# Tuning a minibinder against the molecular chaperone Tir

Our target is the molecular chaperone Tir, from the Terrabacteria group: MEHLKFDLGQQPAGATVEVTLGLAANVKLMCHTDYRRYEAGRDYHCYGGYYDRSPALLTIPSLDNWYIAVDLGGHAGEVRASVRVIPPVSRTA

Our starting point is an 85-residue minibinder: MIETLEIEREGYRFEVIADSRRREVMVRTYRDGEFRFQTMINVAGSPSARRFLRRVVEEAVDFALRAIRPRAAAGVPPRWLTAAQ

Structure prediction before any mutation:
């Protein structure tokens, strides 16, 4: 499936991923294991899915290598997306 | 085919959107009228439409509940969040 891929690298639990969309799209946050399943056309779970509002806010659930995939579900078109990772709010300690 | 359901559990409202052609079930989770979280599952294969929808919708809601529950004792993340690693 054609998609935009954002390799977020290693991210700590609690980080917020802010995805700004110009158009409605699928935004899928996946750890390495689920991303490989997604690429292989196998069963997978992800955070996100279809968003018709911007921004999409997703939380990194654990320390891992994370990816954002943005796709149109096979629909033709260009999607413009930007991704910003906001560190966990642990500063209150 | 796209079907939409609403389910209420544990003080949360789930808007479930099942697309049997893409084999995707998305769940939008709300609390007190505010959007909280969105999850999705994808199931490979081509199950029968009726059994697929019912079983997969239940799985998708259960997955969403696990993702939002503050079940972890003091700093322990939800199991499904750590099992993907």
């Amino acid at each position: 499936m054609e998609h935009l891929k954002f390799d977020l690298g290693q991210q700590p639990a609690g980080a917020t991923v802010e995805v700004t969309l110009g158009l409605a799209a699928n935004v899928k946050l996946m750890c390495h294991t689920d991303y490989r399943r997604y690429e292989a056309g196998r069963d997978y779970h992800c955070y996100g899915g279809y968003y018709d509002r911007s921004p999409a806010l997703l939380t990194i659930p654990s320390l891992d290598n994370w990816y954002i995939a943005v796709d149109l579900g096979g629909h033709a078109g260009e999607v413009r997306a930007s991704v910003r990772v906001i560190p966990p709010v642990s500063r209150t300690a | 085919m796209i079907e939409t359901l609403e389910i209420e559990r544990e003080g949360y409202r789930f808007e479930v959107i099942a697309d049997s052609r893409r084999r995707e079930v998305m769940v939008r989770t709300y609390r007190d009228g505010e959007f909280r979280f969105q999850t999705m599952i994808n199931v490979a294969g081509s199950p029968s439409a009726r059994r697929f929808l019912r079983r997969v919708v239940e799985e998708a809601v259960d997955f969403a509940l696990r993702a939002i529950r503050p079940r972890a004792a003091a700093g322990v993340p939800p199991r499904w969040l750590t099992a993907a690693q």

The site we will look at runs along target residues Y44 to Y51 and takes in neighbors such as K28 and L57 to S62. All structures and binding effects here are computed estimates, untested in the laboratory. Each candidate is built from, and compared with, the best design so far, which we call the reference.

## Candidate 1

We begin with N to G at position 42, in the binder's fourth strand. The starting design has no reliable placement, so we cannot say what the asparagine touches.

Predicted affinity is much higher, and this becomes the reference. Binder G42 forms a backbone hydrogen bond with target Y44. Removing the side chain probably lets the two strands come close enough to pair.

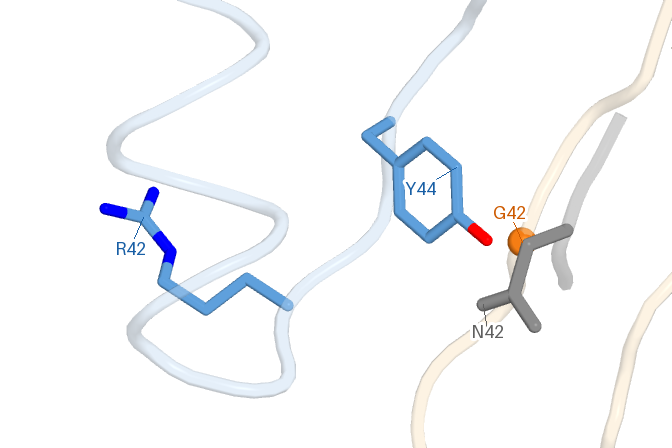
N to G at position 42 near target R42 and Y44, with old side chains in gray, new ones in orange and target residues in blue. Only one of the repeated predictions is pictured each time, with dashes for its possible hydrogen bonds; the text follows the consensus of the predictions, so the two can differ.

## Candidate 2

Next is M to V at position 40, on the same strand. The methionine pairs its backbone with target C46 and rests against C46 and G49.

This candidate badly underperforms in silico. Valine keeps the C46 contacts but misses G49, and the binder moves, with its M26 leaving target Y50 and its W80 meeting Y47. A short, branched side chain seems a poor substitute for methionine's flexible reach.

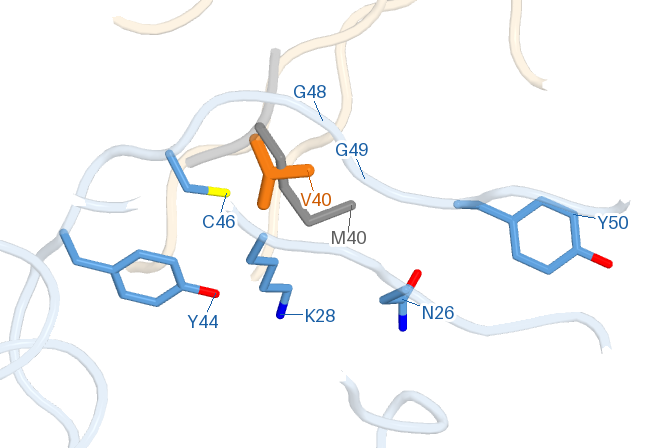
M to V at position 40, near target C46 and G49.

## Candidate 3

Now consider Q to P at position 38. The glutamine pairs its backbone with target G48, lies against G48 and Y51, and hydrogen-bonds to the backbone of Y50.

Predicted affinity is much lower. Proline retains only the G48 contacts. It has no polar side chain to offer the tyrosines, and its ring may also strain the strand.

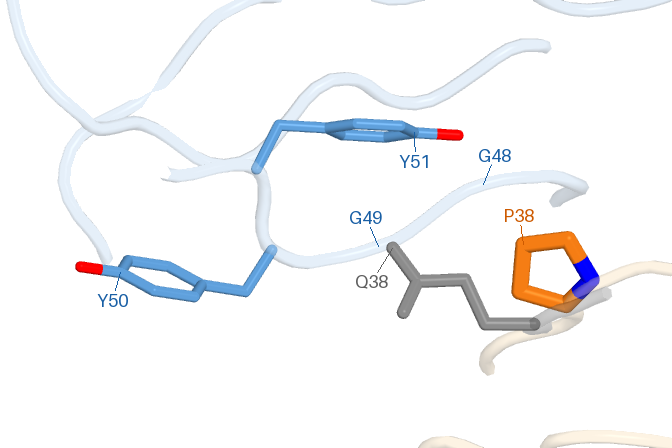
Q to P at position 38, beside target G48 to Y51.

## Candidate 4

Here we combine R to H at position 22, G to R at 42, R to W at 55 and F to Y at 63. Binder R22 touches target G73, G42 pairs with Y44, and R55 has no lasting contact. F63, on the binder's helix, covers target H45, C46 and Y47.

The combination falls far below the reference in silico and cannot be placed reliably. Crowding at position 42 is a plausible cause, though no mutation is isolated.

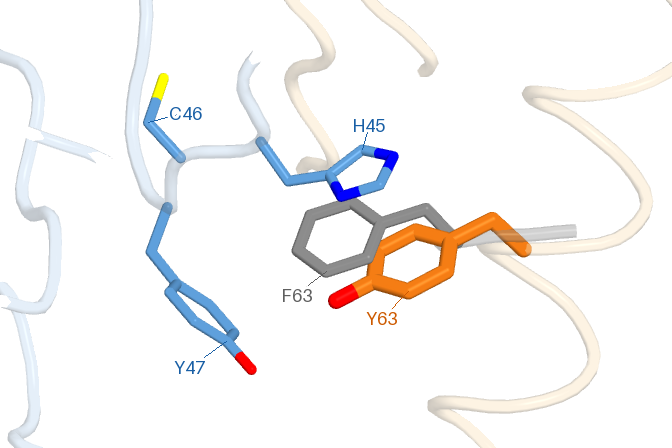
F to Y at position 63, overlaid on the reference pose near target H45, C46 and Y47.

## Candidate 5

We take I to S at position 41 with F to Y at 63. Both original side chains lean on target H45, and the phenylalanine also on C46 and Y47.

Predicted affinity is lower. Serine adds a hydrogen bond to H45 and tyrosine keeps the ring's contacts, but binder E24 loses its bond to target Y44, and binder E59 approaches the like-charged target D43. The patch around H45 may prefer nonpolar cover, though either mutation could be responsible.

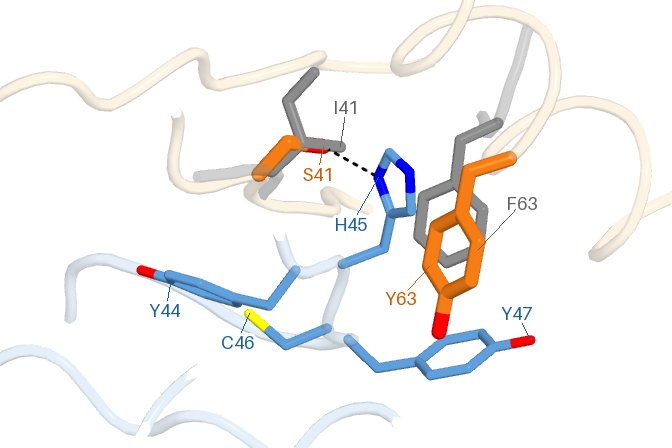
I to S at position 41 and F to Y at 63, near target Y44 to Y47.

## Candidate 6

The mutations are E to D at position 10, G to N at 42, V to W at 43 and A to P at 67. Binder E10 has no regular partner, G42 pairs with target Y44, V43 grazes D43, and A67 sits against Y47.

Predicted affinity is far lower, with no dependable pose. Restoring the starting asparagine could be enough to explain this, although proline may also disrupt the helix.

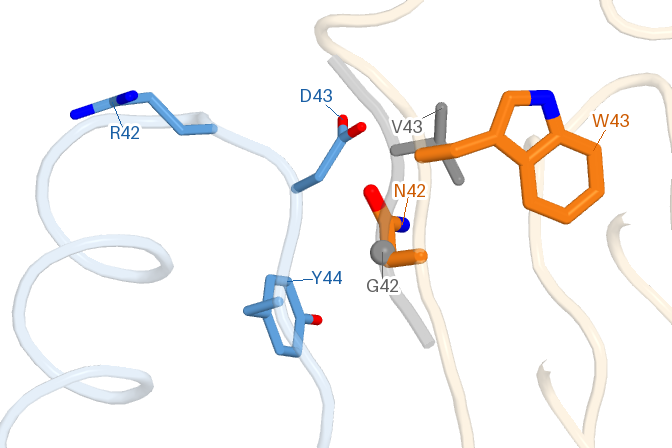
G to N at position 42 and V to W at 43, near target R42, D43 and Y44.

## Candidate 7

Now we have Q to V at position 38, M to T at 40, I to V at 41 and T to W at 82. The first three lie along target H45 to Y51, while binder T82 brushes target L57.

This set underperforms in silico by a wide margin. Backbone pairing survives, and threonine even adds bonding to target G48. But position 38 loses target Y50 and Y51, position 40 loses G49, and tryptophan finds no partner. Pairing alone appears insufficient.

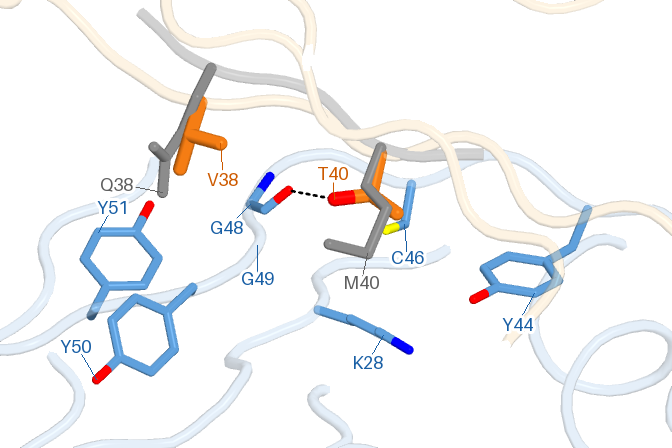
Q to V at position 38 and M to T at 40, near target C46, G48 and Y51.

## Candidate 8

Next come Q to D at position 38 and R to M at 71. The glutamine contacts target G48, Y50 and Y51; the arginine, on the helix, has no stable contact.

The pair outperforms the reference in silico, and both mutations carry forward. Aspartate keeps the G48 pairing and hydrogen-bonds to target Y51, while methionine settles against Y47 and P61. The binder moves, its R22 bonding to target H75 as contacts with Y50 and between binder F63 and target C46 lapse. Either the polar bond or the added nonpolar contact could explain the gain.

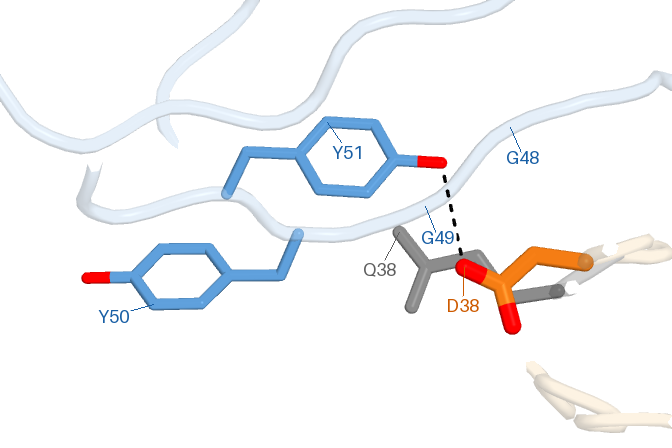
Q to D at position 38, beside target G48 to Y51.

## Candidate 9

We turn to E to L at position 59, F to Y at 63, P to E at 77 and A to G at 83. Binder E59 hydrogen-bonds to target H45, and F63 covers H45 and Y47. P77 and A83 skim target T59 and R53, respectively.

Predicted affinity comes out lower. Tyrosine holds only H45, and the other new residues make no lasting contact. Weaker support from the helix is a likely contributor.

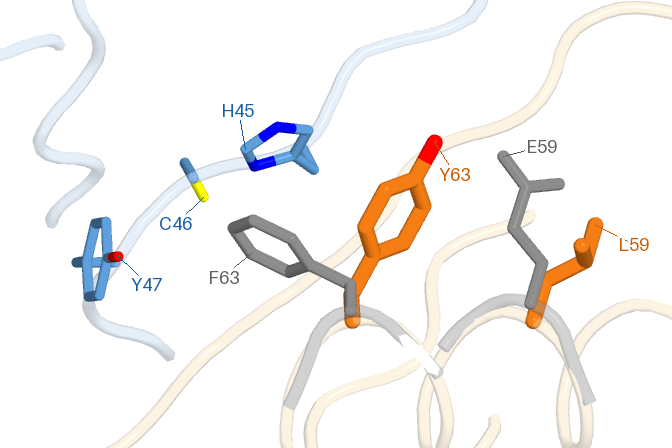
E to L at position 59 and F to Y at 63, near target H45, C46 and Y47.

## Candidate 10

Consider T to P at position 82, where the binder's tail just reaches target L57.

Predicted affinity is essentially unchanged, so we keep the reference. Proline stays clear of the target, suggesting that the threonine's contact matters little.

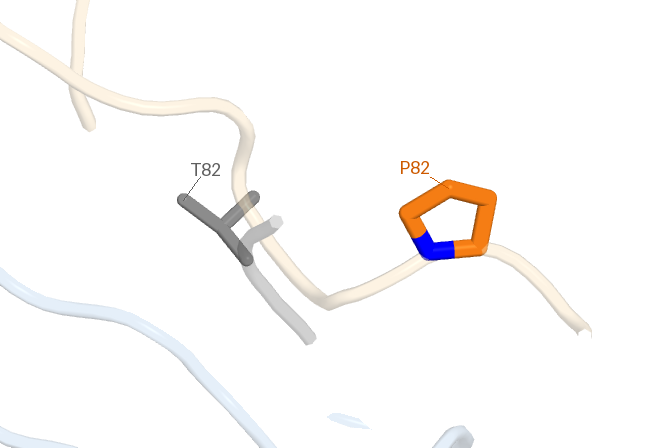
T to P at position 82, with the old binder overlaid on the new pose and no target residue close enough to draw.

## Candidate 11

Here are E to G at position 24 and R to G at 66. The glutamate, on the third strand, forms a salt bridge with target K28 and a hydrogen bond with Y44, despite the nearby negative D71. The arginine grazes target H45.

In silico, this candidate severely underperforms. Neither glycine engages the target, and binder D38 loses its bond to target Y51. The missing salt bridge is a natural suspect, but glycine can also loosen strands and helices.

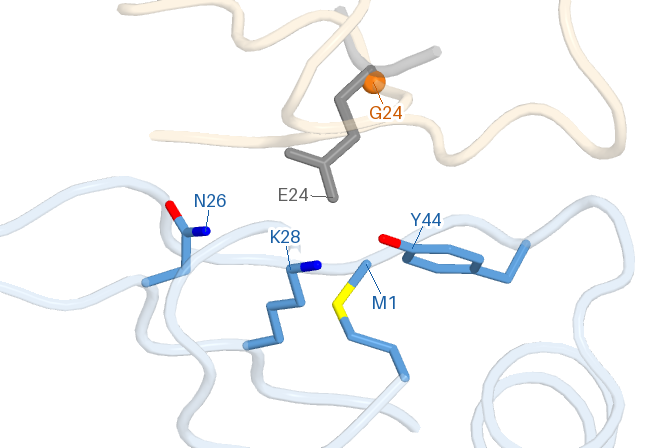
E to G at position 24, near target N26, K28 and Y44.

## Candidate 12

We try M to I at position 40, where methionine contacts target C46 and G49.

Predicted affinity is lower. Isoleucine keeps C46 and touches target K28 and G48, but misses G49. Binder R22, M26 and D38 also lose their contacts with target H75, G49 and Y51, respectively. As with valine, branching near the backbone may spoil the fit.

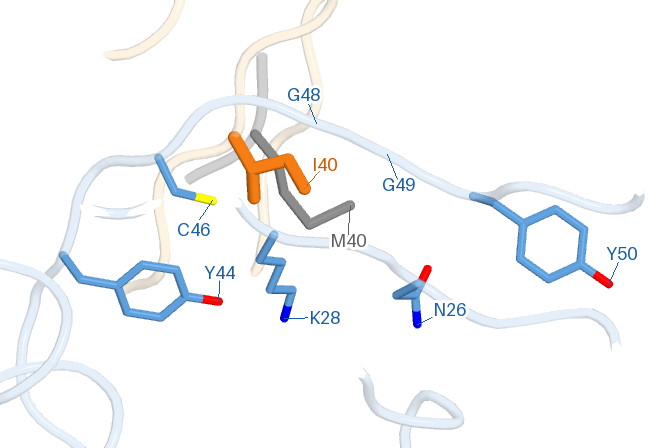
M to I at position 40, near target K28, C46, G48 and G49.

## Candidate 13

This candidate has G to V at position 42, V to N at 43, A to L at 44 and T to Y at 82. Binder G42 pairs with target Y44, and V43 touches D43. A44 rests on target R42 and bonds through its backbone to D43, while T82 brushes L57.

The result is a much lower predicted affinity. Valine still pairs with target Y44, but the binder is displaced, losing the backbone bond to D43 and the salt bridge to K28. Added bulk at the strand's end probably pushes it out of position.

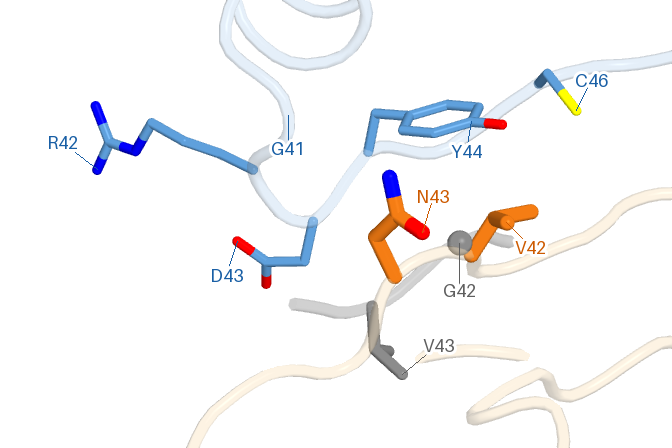
G to V at position 42 and V to N at 43, near target R42, D43 and Y44.

## Candidate 14

Now take G to L at position 42, the glycine that pairs with target Y44.

Predicted affinity is sharply lower. The binder docks differently altogether, with leucine against target E2, L4 and V79 and its backbone bonded to V79. This single mutation supports the idea that the original site leaves little room for a side chain here.

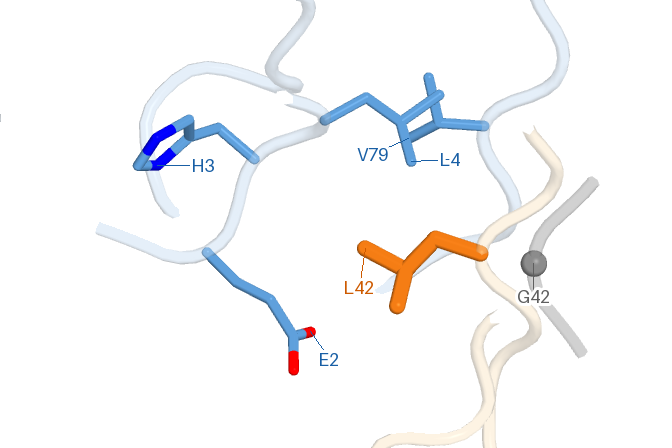
G to L at position 42 near target E2, L4 and V79, with the old binder overlaid on the new pose.

## Candidate 15

We combine E to D at position 24, M to V at 40, A to D at 83 and Q to Y at 85. Binder E24 engages target K28 and Y44, M40 contacts C46 and G49, and the tail residues skim R53.

The candidate underperforms heavily in silico. The shorter aspartate keeps the salt bridge but loses target Y44, valine again misses G49, and the tail residues disengage. Valine, already costly alone, may account for much of this.

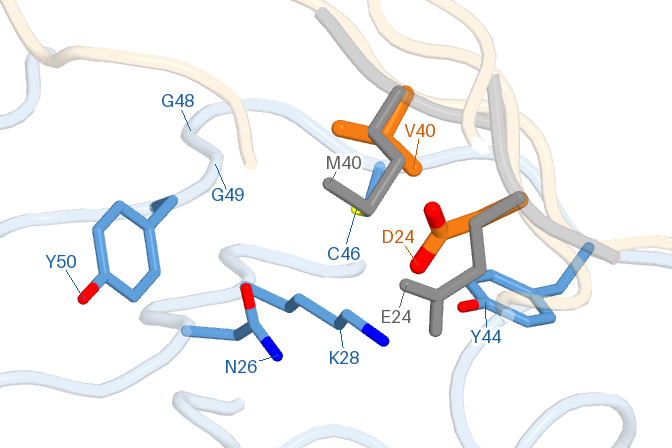
E to D at position 24 and M to V at 40, near target K28, Y44, C46 and G49.

## Candidate 16

Next is A to V at position 44, in the loop after the fourth strand. The alanine touches target R42 and bonds through its backbone to D43.

Predicted affinity is far lower, and the binder cannot be placed with confidence. We have no contacts to explain why, but valine's branching may hinder the backbone shape needed here.

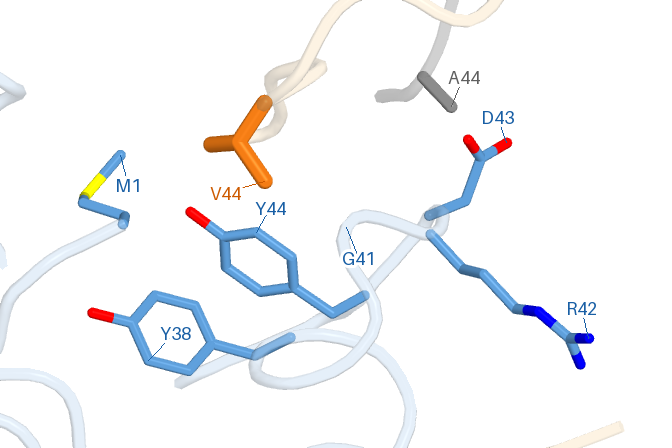
A to V at position 44, overlaid on the reference pose near target R42, D43 and Y44.

## Candidate 17

Consider A to K at position 44 with T to Y at 82. The alanine contacts target R42 and D43; the threonine lightly meets L57.

Predicted affinity holds about level, and the reference stays. Lysine preserves the backbone bond to target D43 and leans on G41, while tyrosine makes no lasting contact. Position 44 seems to accept length if the side chain is unbranched.

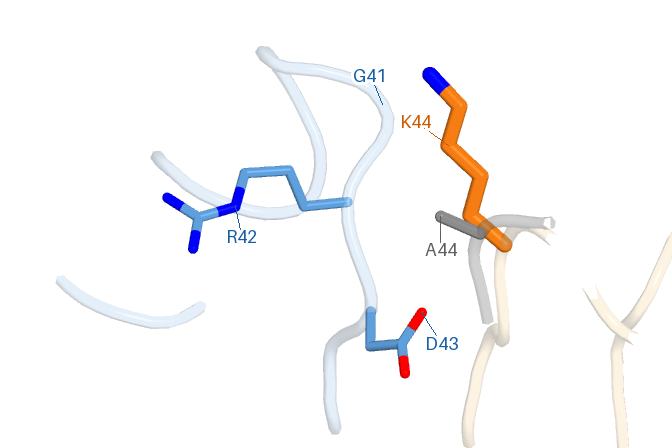
A to K at position 44, near target G41, R42 and D43.

## Candidate 18

Here we make E to V at position 6, V to L at 43, P to E at 70 and T to P at 82. Binder E6 has no regular partner, V43 touches target D43, and P70 and T82 graze target P61 and L57, respectively.

Predicted affinity is higher, and all four mutations carry forward. Glutamate rests against target S62, leucine only skims D43, and the other two remain unengaged. Binder D38, F63 and V76 gain contact with target Y51, C46 and A13, respectively, while M71 leaves Y47. Removing proline may relax the helix, but that is not isolated, and the mutation at 82 was neutral alone.

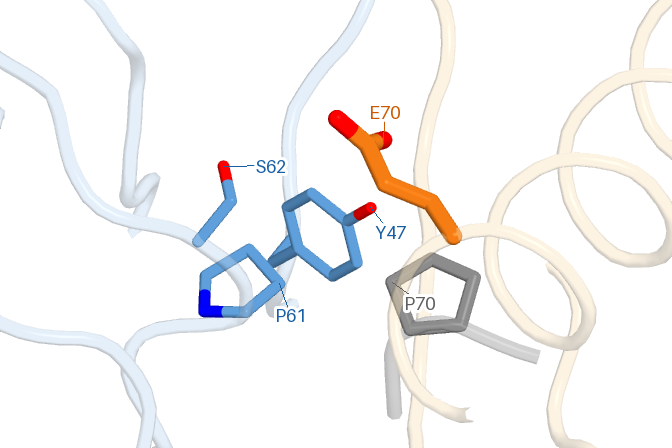
P to E at position 70, near target Y47, P61 and S62.

## What this target wants

Candidate 18 is the best design overall, with a confidently modeled interface and much higher predicted affinity than the start: MIETLVIEREGYRFEVIADSRRREVMVRTYRDGEFRFDTMIGLAGSPSARRFLRRVVEEAVDFALRAIREMAAAGVPPRWLPAAQ

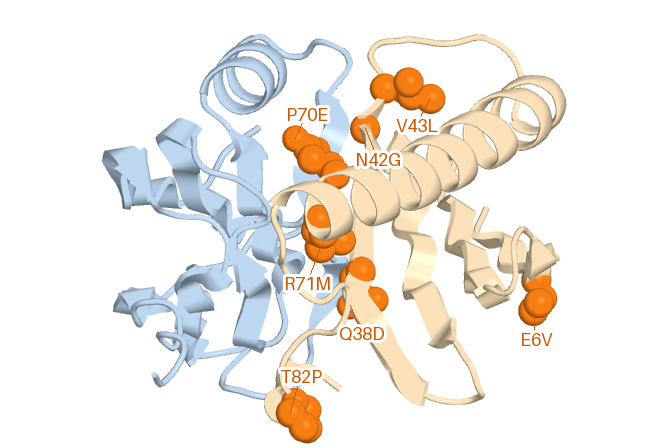
The final complex, with the target in pale blue, the binder in pale orange and side chains that differ from the start as orange spheres.

The predictions favor a binder strand that pairs closely with the target's, with binder positions 38, 40 and 42 bonding to target G48, C46 and Y44. Single mutations give the firmest lessons: glycine at 42, unbranched methionine at 40, and alanine over valine at 44. Position 38 appears to suit a polar side chain that reaches target Y50 or Y51.

Evidence for the surrounding contacts is less direct. The favored designs use binder E24 against target K28 and Y44, and binder E59 against H45. Nonpolar binder residues I41, F63, A67 and M71 cover target H45 to Y47 and P61, while the tail's W80 and L81 lie against target L57 to T59. Binder position 82 seems tolerant.

The predictions argue against bulk at binder position 42, branching near the backbone at 40 or 44, and proline at 38. Stripping the acid from 24 or adding a hydroxyl at 63 also looks unfavorable, though both appear only alongside other mutations.